# Antibody variants against a DUF1971 domain-containing protein

Target, a DUF1971 domain-containing protein from Alphaproteobacteria: MSDPDIQVSRAQPYRSTPIFDENSLPVALRERHDTKPGVWGLIRVLEGRLKLTILDPLYEAILEPDRPGVVIPQQPHFVTPIGAMKMQVDFYKEPPSTEP

Starting antibody Fv (heavy chain H: and light chain L:, each numbered sequentially): VH: EVQLQESGPSLVKPSQTLSLTCSVTGDSITNGGWSWIRKFPGNKLEYMGYILPSGDTNYHPSLKSRISITRDTSKNQYYLQLNSVTTEDTATYYCARGITEYWGQGTSVTVSS VL: DIVLTQSPATLSVTPGDSVSLSCRASQSVDSSLHWYQQKSHESPRLLIKYASTLLSGIPSRFSGSGSGTDFTLSINSVETEDFGMYFCQQLYSRHFTFGGGTKLEIK

A model of the two together, with the target as the first chain:
């Protein structure tokens, strides 16, 4: 008798950035930017730490490999490396899942 | 509900430092970012800058050499310092939650000999 | 800095009139533009976020439209409590500049 596997349907990204490190992270992502209407961003940290600043509401969060960041459509934000790090952004046309 | 109250001198002499306090009640200043804005005679508004709970700040470039925004979380207050003031710094000064979501009542400051 | 130009500087109307206030940006700000009302002896109050999103508690006679460089705040059937200053603000850059304001006054 096999265990019941509960298949969880998860949103899938339609596009992802390259993996960036603290040297290759584009200036555009370090300055205020947002996503297009209807586009969510999932900011994943693969190594190290990254600060996410959201401008509305005005808030900051430290992102880590086990703590990704979510930006909602058109939400103004930027990111700042905290030392050595690697990160990638996934883009979705629906709210992404942040559960592991 | 959150309330913000500005306080400080109403008269400052040219070349001195303007120092203002924003006292916050009903929320902790560690729960997001906080701003200073001013309104000149003639109804012109200028966004001056913000401070985040980490202490990180963002200042308007024209003020960057003269402005300092700091905080004291134990008093639930944050502060504006503006160095080397001139009569052109005469304004009503506002503190605000977030960028400009919810404003304090404002305090009038005159820079004059 | 992104310059916001509001027109007209003063708009004199009778209660019941419908009006439109203009805000023009020196470069595109997409939809990152807010509208504020400030009555005499009061602090500014946020009315509209992101060009067209009316905040809870703001009367439905207020509406906003536009994107890019041209934005409009509309008031259908002005009421006596609506007289005062109206400001636009861009949040496209971190400098958050304001327009020079439009004074809405009774004719």
């Amino acid at each position: 008798m096999s265990d019941p596997d509960i298949q969880v349907s998860r949103a899938q990204p339609y596009r992802s950035t390259p993996i960036f490190d603290e040297n290759s992270l584009p200036v555009a992502l370090r300055e205020r930017h947002d996503t297009k209407p209807g586009v969510w961003g999932l900011i994943r940290v693969l190594e190290g730490r990254l600060k996410l600043t959201i401008l509305d509401p005005l808030y900051e969060a430290i992102l880590e490999p086990d703590r990704p960041g979510v930006v909602i459509p058109q939400q103004p934000h930027f990111v700042t490396p905290i030392g050595a790090m690697k990160m990638q952004v996934d883009f979705y046309k629906e709210p992404p899942s942040t559960e592991p | 509900e959150v309330q913000l109250q500005e306080s400080g001198p109403s008269l400052v002499k040219p070349s001195q430092t303007l120092s203002l306090t924003c006292s916050v009640t009903g929320d902790s200043i560690t729960n997001g970012g906080w701003s200073w804005i001013r309104k000149f005679p003639g109804n012109k508004l200028e966004y001056m800058g913000y401070i985040l709970p980490s202490g990180d700040t963002n200042y308007h470039p024209s003020l960057k050499s003269r402005i300092s925004i700091t905080r004291d979380t134990s008093k639930n207050q944050y502060y504006l310092q503006l160095n080397s003031v001139t009569t052109e710094d005469t304004a009503t000064y506002y503190c605000a939650r977030g960028i400009t979501e919810y404003w304090g009542q404002g305090t009038s400051v005159t820079v004059s000999s | 800095d992104i310059v916001l130009t509001q027109s007209p500087a003063t708009l004199s109307v009778t209660p019941g009139d419908s009006v439109s206030l203009s805000c023009r940006a020196s470069q595109s700000v997409d939809s990152s533009l807010h509208w504020y009302q400030q009555k005499s002896h009061e602090s500014p109050r946020l009315l509209i976020k992101y060009a067209s999103t009316l905040l809870s508690g703001i009367p439905s006679r207020f509406s906003g439209s536009g994107s890019g460089t041209d934005f409009t705040l509309s008031i259908n059937s002005v009421e006596t409590e609506d007289f005062g200053m109206y400001f636009c603000q861009q949040l496209y850059s971190r400098h958050f500049t304001f327009g020079g304001g439009t004074k809405l006054e009774i004719k």

All structures and effects on binding described here were predicted by computation, not measured.

## The light chain and the CDR-H3 edge

The first variant changed T to K at position L:53 and L to W at position L:91, and it ranked higher than the start. In CDR-L3, L:W91 kept the leucine's backbone hydrogen bond to target R32 and added packing against target D56, while neither residue at L:53 made a steady contact. Nearby, L:R94 gained a salt bridge to target E31 and L:D30 was no longer close to the like-charged target D34, although L:Y92 lost its backbone bond to target R32. The broad indole may have filled space beside the target, but its share of the gain was not isolated. Both changes were kept.

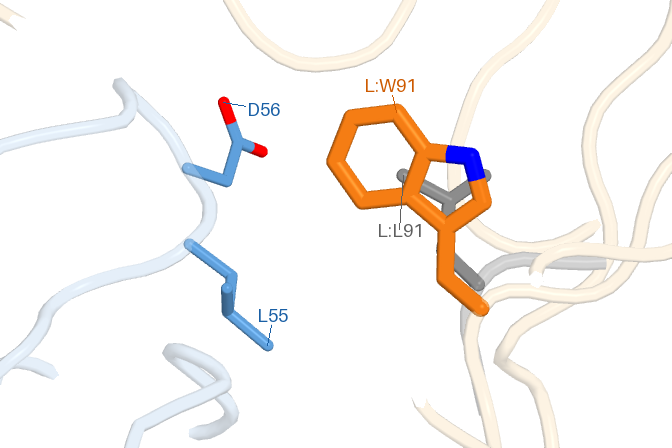
L to W at position L:91 near target L55 and D56, with the old side chain gray, the new one orange and target residues blue. In every panel, a dashed line is a polar contact in that particular model; the text follows the consensus of the predictions, so the two can differ.

Changing E to I at position H:101 and R to H at position L:94 ranked lower than the best design so far. The isoleucine, in CDR-H3, removed a negative charge near target D56 but only grazed that residue. L:H94 packed against target L55 and F78 without the arginine's salt bridge to target E31, and L:D30 again approached target D34. These costs may have outweighed the relief at H:101 and the return of the L:Y92 backbone bond.

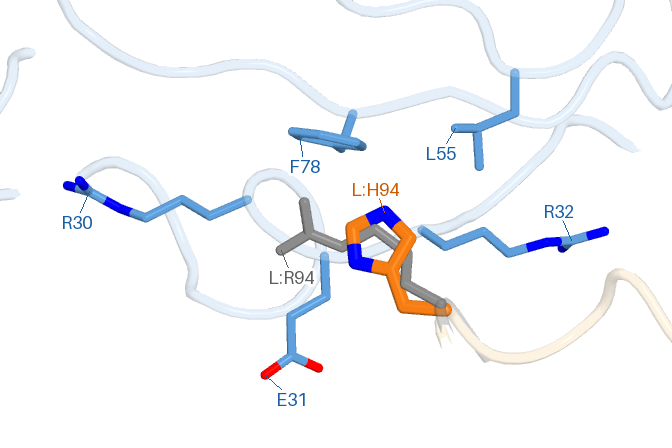
R to H at position L:94, with target R30, E31, R32, L55 and F78.

## The heavy-chain loops and CDR-L3

With L to Y at position H:52 and W to F at position L:91, the design ranked far lower. H:L52, in CDR-H2, had packed against target L58, Y59 and E60, and L:W91 against target D56. The variant could not be placed reliably on the target, so either crowding by the tyrosine or loss of ring surface at L:91 was possible.

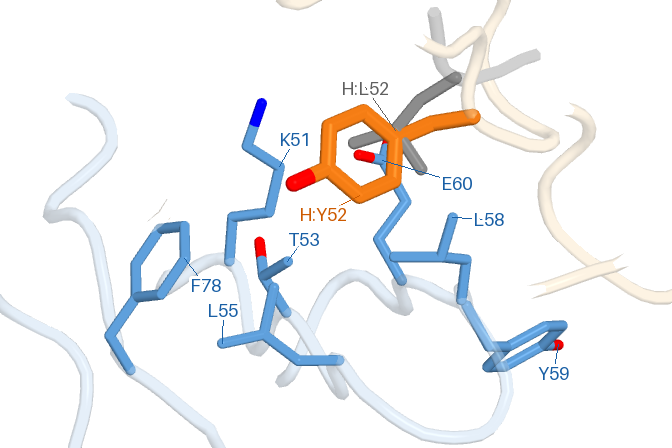
L to Y at position H:52, with target residues including L58, Y59 and E60.

The pairing of W to Y at position H:34 and S to T at position L:93 ranked higher and was carried forward. Both aromatics at H:34, in CDR-H1, only brushed target L58, and neither residue at L:93 held a steady contact. Elsewhere, L:Y92 regained its backbone bond to target R32 and L:R94 packed against target L55, which suggested an indirect effect on how the loops sat.

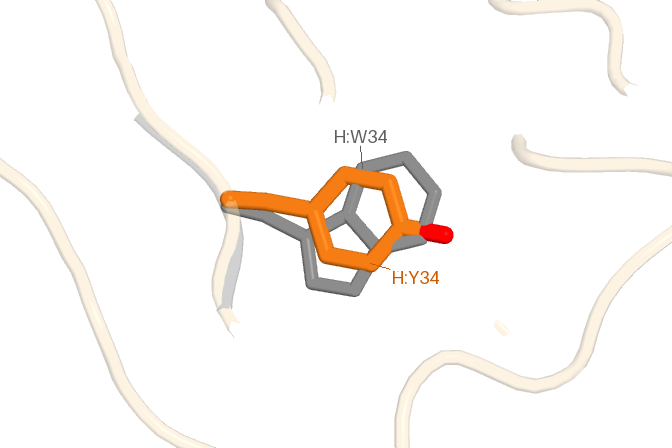
W to Y at position H:34, with no target residue near enough to draw.

A variant carrying S to V at position H:54 and W to F at position L:91 ranked far lower than this new best. The H:S54 hydroxyl had hydrogen-bonded to target K51 and E60, and its backbone also bonded to E60. Valine has no hydroxyl, and phenylalanine offers less surface than tryptophan. No dependable complex emerged to tell these losses apart.

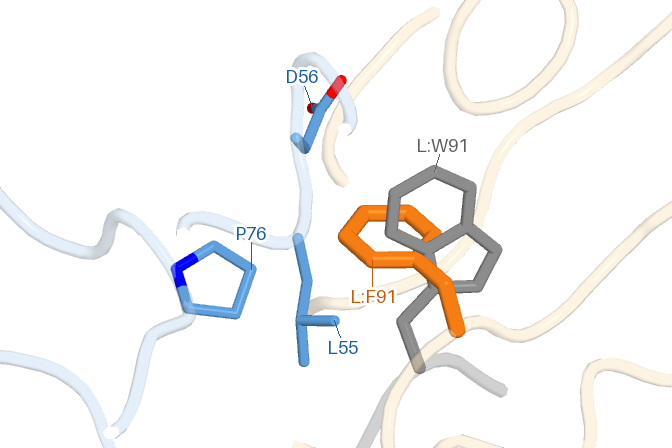
W to F at position L:91, with target L55, D56 and P76.

The design also ranked far lower with D to H at position H:56 and S to T at position L:32. The salt bridge from H:D56 to target K51 gave way to a glancing histidine contact. In CDR-L1, threonine packed against target R32 where serine had hydrogen-bonded to it, and L:R94 lost its packing on target L55. The polar pairings seemed to matter more than removing the like charge beside target E60.

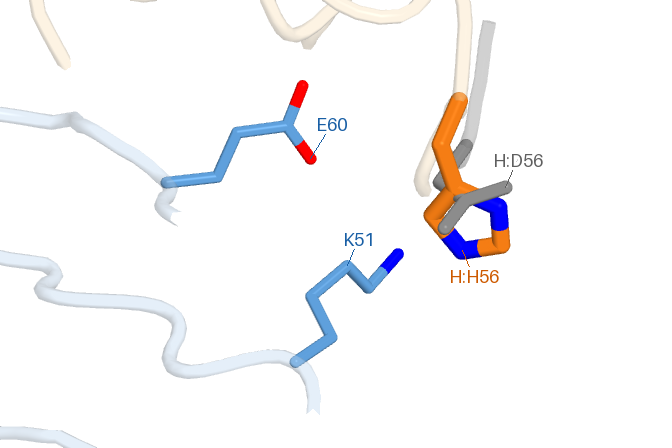
D to H at position H:56, with target K51 and E60.

On its own, L to Y at position H:52 ranked far lower. The leucine's packing along target L58, Y59 and E60 was replaced by no reliable binding pose, probably because the longer, rigid ring did not fit. This change was therefore enough to explain the earlier result with L:F91, leaving the phenylalanine's own effect unknown.

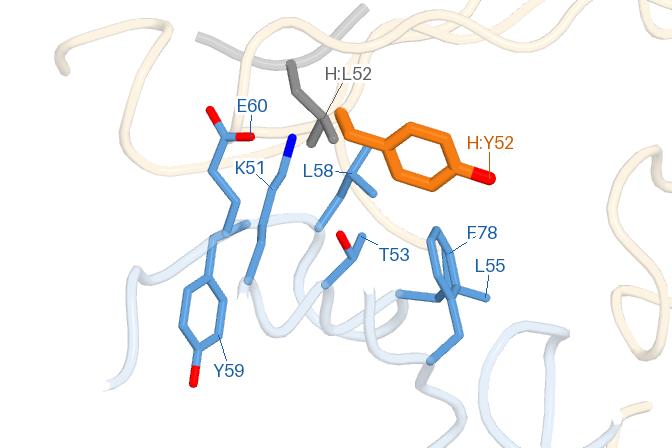
L to Y at position H:52, overlaid on the earlier design's pose, with target residues including L58, Y59 and E60.

A single change of H to K at position L:95 ranked higher and joined the best design so far. Neither side chain at this CDR-L3 position touched the target steadily, so the contacts did not explain the gain.

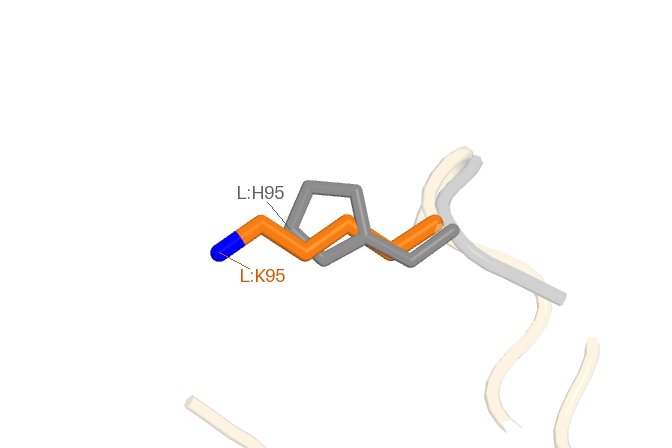
H to K at position L:95, with no target residue within drawing range.

## Around target L58, E60 and R32

Combining G to F at position H:33 with S to E at position H:54 ranked far lower, and the complex became uncertain. H:G33, in CDR-H1, had made a backbone-to-backbone hydrogen bond with target L58, a close approach that a phenyl ring could obstruct. Glutamate would also have put a negative charge where the serine had bonded to target E60.

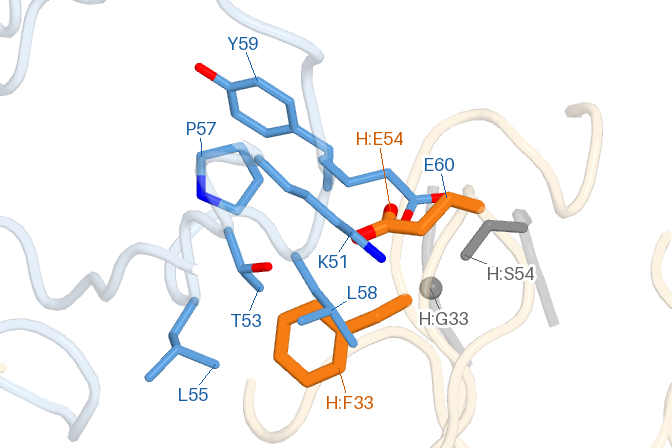
S to E at position H:54 and G to F at position H:33, overlaid on the earlier pose, with target residues including K51, L58 and E60.

Far lower, too, ranked the variant with S to K at position H:54 and S to G at position L:32. The lysine kept the backbone bond to target E60 and packed against it, but it formed no salt bridge, and the serine's side-chain bonds to target K51 and E60 were gone. Its charge may have been unwelcome beside K51. Target R32 lost its hydrogen bonds from positions L:32 and L:91 and its packing with L:R94, gaining only packing from L:Y92.

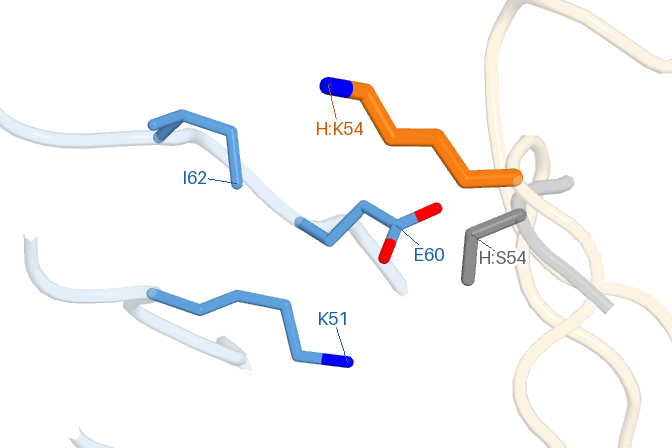
S to K at position H:54, with target K51, E60 and I62.

Y to V at position H:50 together with K to S at position L:49 ranked far lower. H:Y50 had covered target L55 and L58, and the framework residue L:K49 had formed a salt bridge with target D56. The model gave no trustworthy placement, plausibly because the shorter side chains removed both hydrophobic cover and charge pairing from the same target loop.

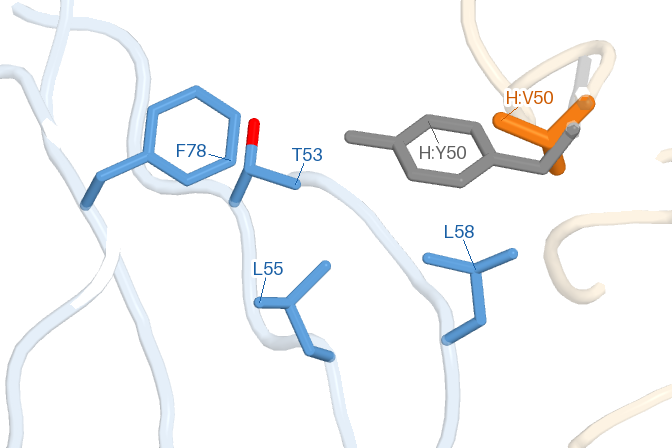
Y to V at position H:50, overlaid on the earlier pose, with target T53, L55, L58 and F78.

When G to S at position H:33 accompanied Y to L at position H:34, the design ranked far lower and had no well-defined pose. Even a small side chain may have disturbed the glycine's backbone bond to target L58. Alternatively, the aromatic at H:34, though hardly touching the target, may have supported the loop.

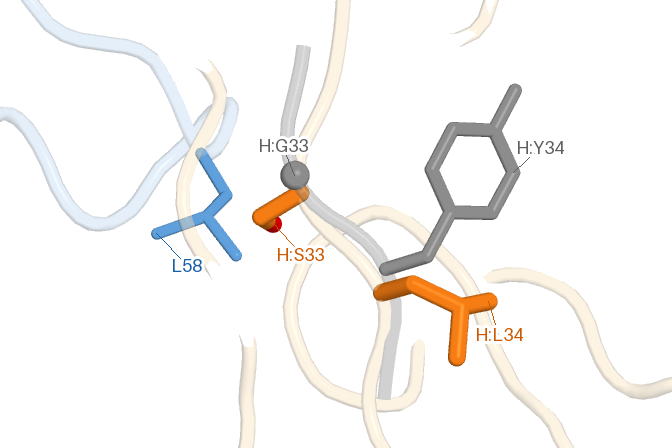
G to S at position H:33 and Y to L at position H:34, overlaid on the earlier pose, with target L58.

The variant with G to I at position H:98 and S to H at position L:32 ranked far lower. H:G98, in CDR-H3, had lain in light contact with target L58, and L:S32 had hydrogen-bonded to target R32. Both replacements added bulk close to the target, which may be why the binding mode could not be resolved.

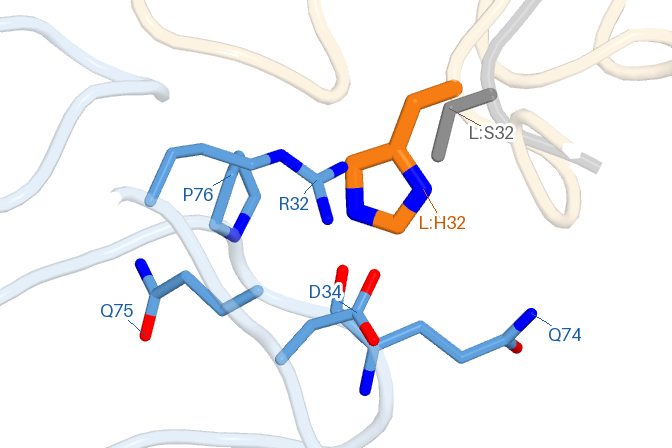
S to H at position L:32, overlaid on the earlier pose, with target residues including R32, D34 and Q74.

## Beside target D56 and along the K51–E60 strands

Y to W at position L:50, in CDR-L2, ranked lower. Tryptophan preserved the packing on target P76 but lost the tyrosine's hydrogen bond to target D56. The bond from H:S54 to target K51 and the packing of L:R94 on target R32 also disappeared. The phenolic hydroxyl thus appeared more useful here than a larger ring.

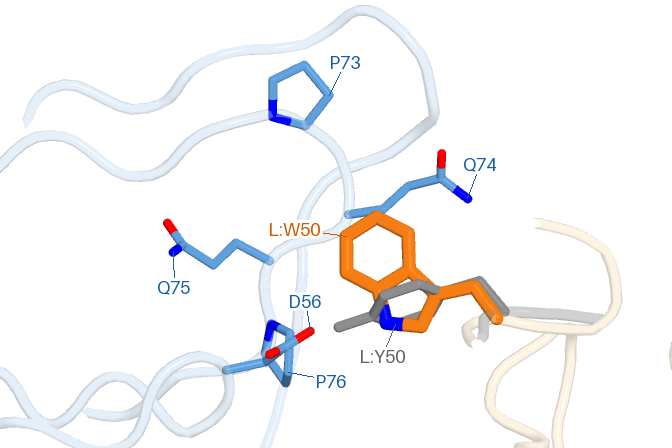
Y to W at position L:50, with target residues including D56 and P76.

Introducing G to I at position H:33 and S to Y at position H:54 left the design ranked far lower, without a credible docked structure. The small original residues had hydrogen-bonded to target L58, K51 and E60. Bulky replacements probably prevented so close an approach, though neither was tested alone.

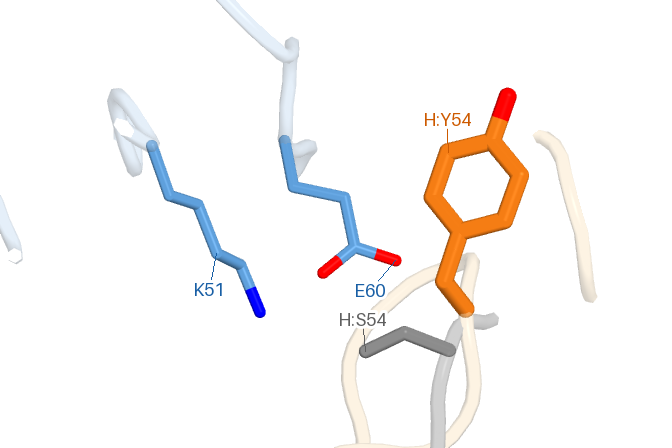
S to Y at position H:54, overlaid on the earlier pose, with target K51 and E60.

By itself, G to T at position H:98 ranked far lower. The glycine had only skimmed target L58, yet the threonine variant could not be positioned with confidence. As with isoleucine, a branched side chain may have lacked room or distorted CDR-H3.

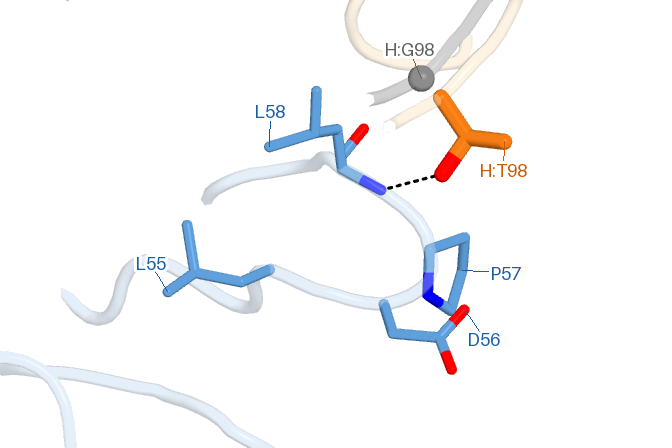
G to T at position H:98, with target L55, D56, P57 and L58.

A design with P to S at position H:53 and D to T at position H:56 ranked far lower. The proline's faint contact with target E60 vanished, and the neutral threonine only brushed target K51 and E60, with no salt bridge. H:L52 also lost its packing on target Y59, and H:S54 lost its bond to K51 and its backbone bond to E60. CDR-H2 appeared to have loosened, through loss of the proline's rigidity, the charge pair or both.

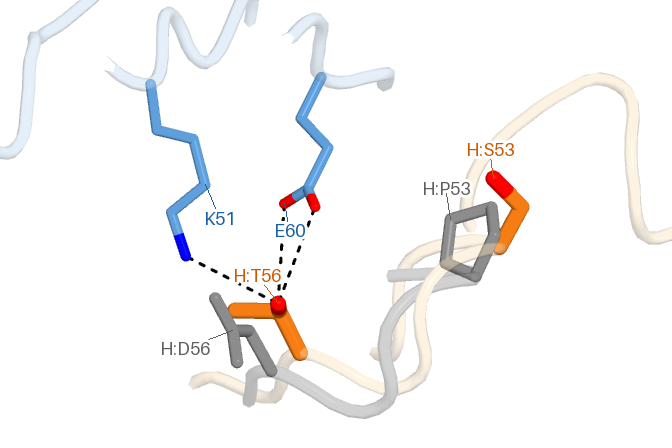
D to T at position H:56 and P to S at position H:53, with target K51 and E60.

P to K at position H:53 with T to Y at position L:93 ranked far lower. H:K53 gained a backbone bond to target E60 but no salt bridge, and H:S54 lost its bond to target K51. L:Y93 gave up the threonine's slight contact with target R32, which also lost the L:W91 backbone bond and L:R94 packing. New packing by L:Y50 on target D56 and L:Y92 on target R32 apparently did not compensate.

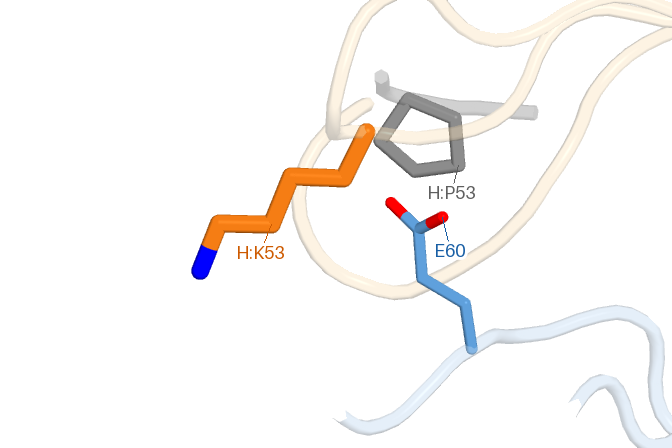
P to K at position H:53, with target E60.

## The resulting interface

The best design overall carried H:Y34, L:K53, L:W91, L:T93 and L:K95. It ranked far higher than the start, and its interface was predicted with confidence.

Final sequences: VH: EVQLQESGPSLVKPSQTLSLTCSVTGDSITNGGYSWIRKFPGNKLEYMGYILPSGDTNYHPSLKSRISITRDTSKNQYYLQLNSVTTEDTATYYCARGITEYWGQGTSVTVSS VL: DIVLTQSPATLSVTPGDSVSLSCRASQSVDSSLHWYQQKSHESPRLLIKYASKLLSGIPSRFSGSGSGTDFTLSINSVETEDFGMYFCQQWYTRKFTFGGGTKLEIK

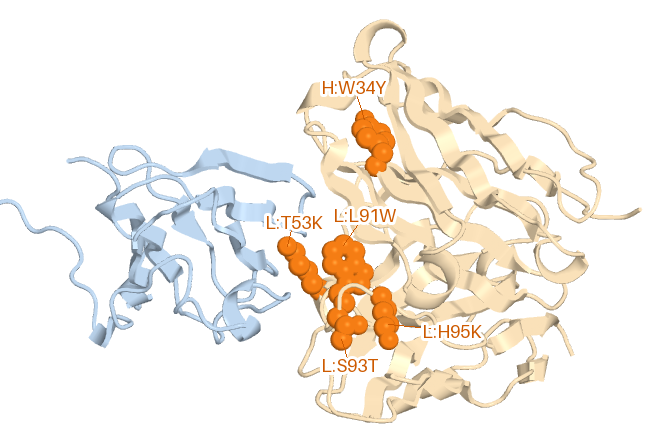
The final complex, with the target pale blue, the binder pale orange and side chains that differ from the start as orange spheres.

The predictions favored a binder that surrounded the target's L55–L58 loop. H:Y50, H:L52, H:I99 and L:F96 supplied hydrophobic packing on its leucines, while target D56 was met by a positive charge at L:49, a tyrosine hydroxyl at L:50 and a broad ring at L:91. Target K51 and E60 were best served by a small hydroxyl at H:54, with an aspartate at H:56 pairing with K51 and proline retained at H:53. Target R32 took hydrogen bonds from L:S32 and the backbones of L:W91 and L:Y92, while the long L:R94 side chain lay against target R32, L55 and F78.

The clearest things to avoid, each shown by a single change, were tyrosine at H:52, threonine in place of glycine at H:98 and tryptophan at L:50. Evidence from paired changes also favored keeping glycine at H:33, serine at H:54 and L:32, and the salt bridges to target K51 and D56. Predicted gains came from variants that left these anchors in place and mostly altered positions with little direct target contact.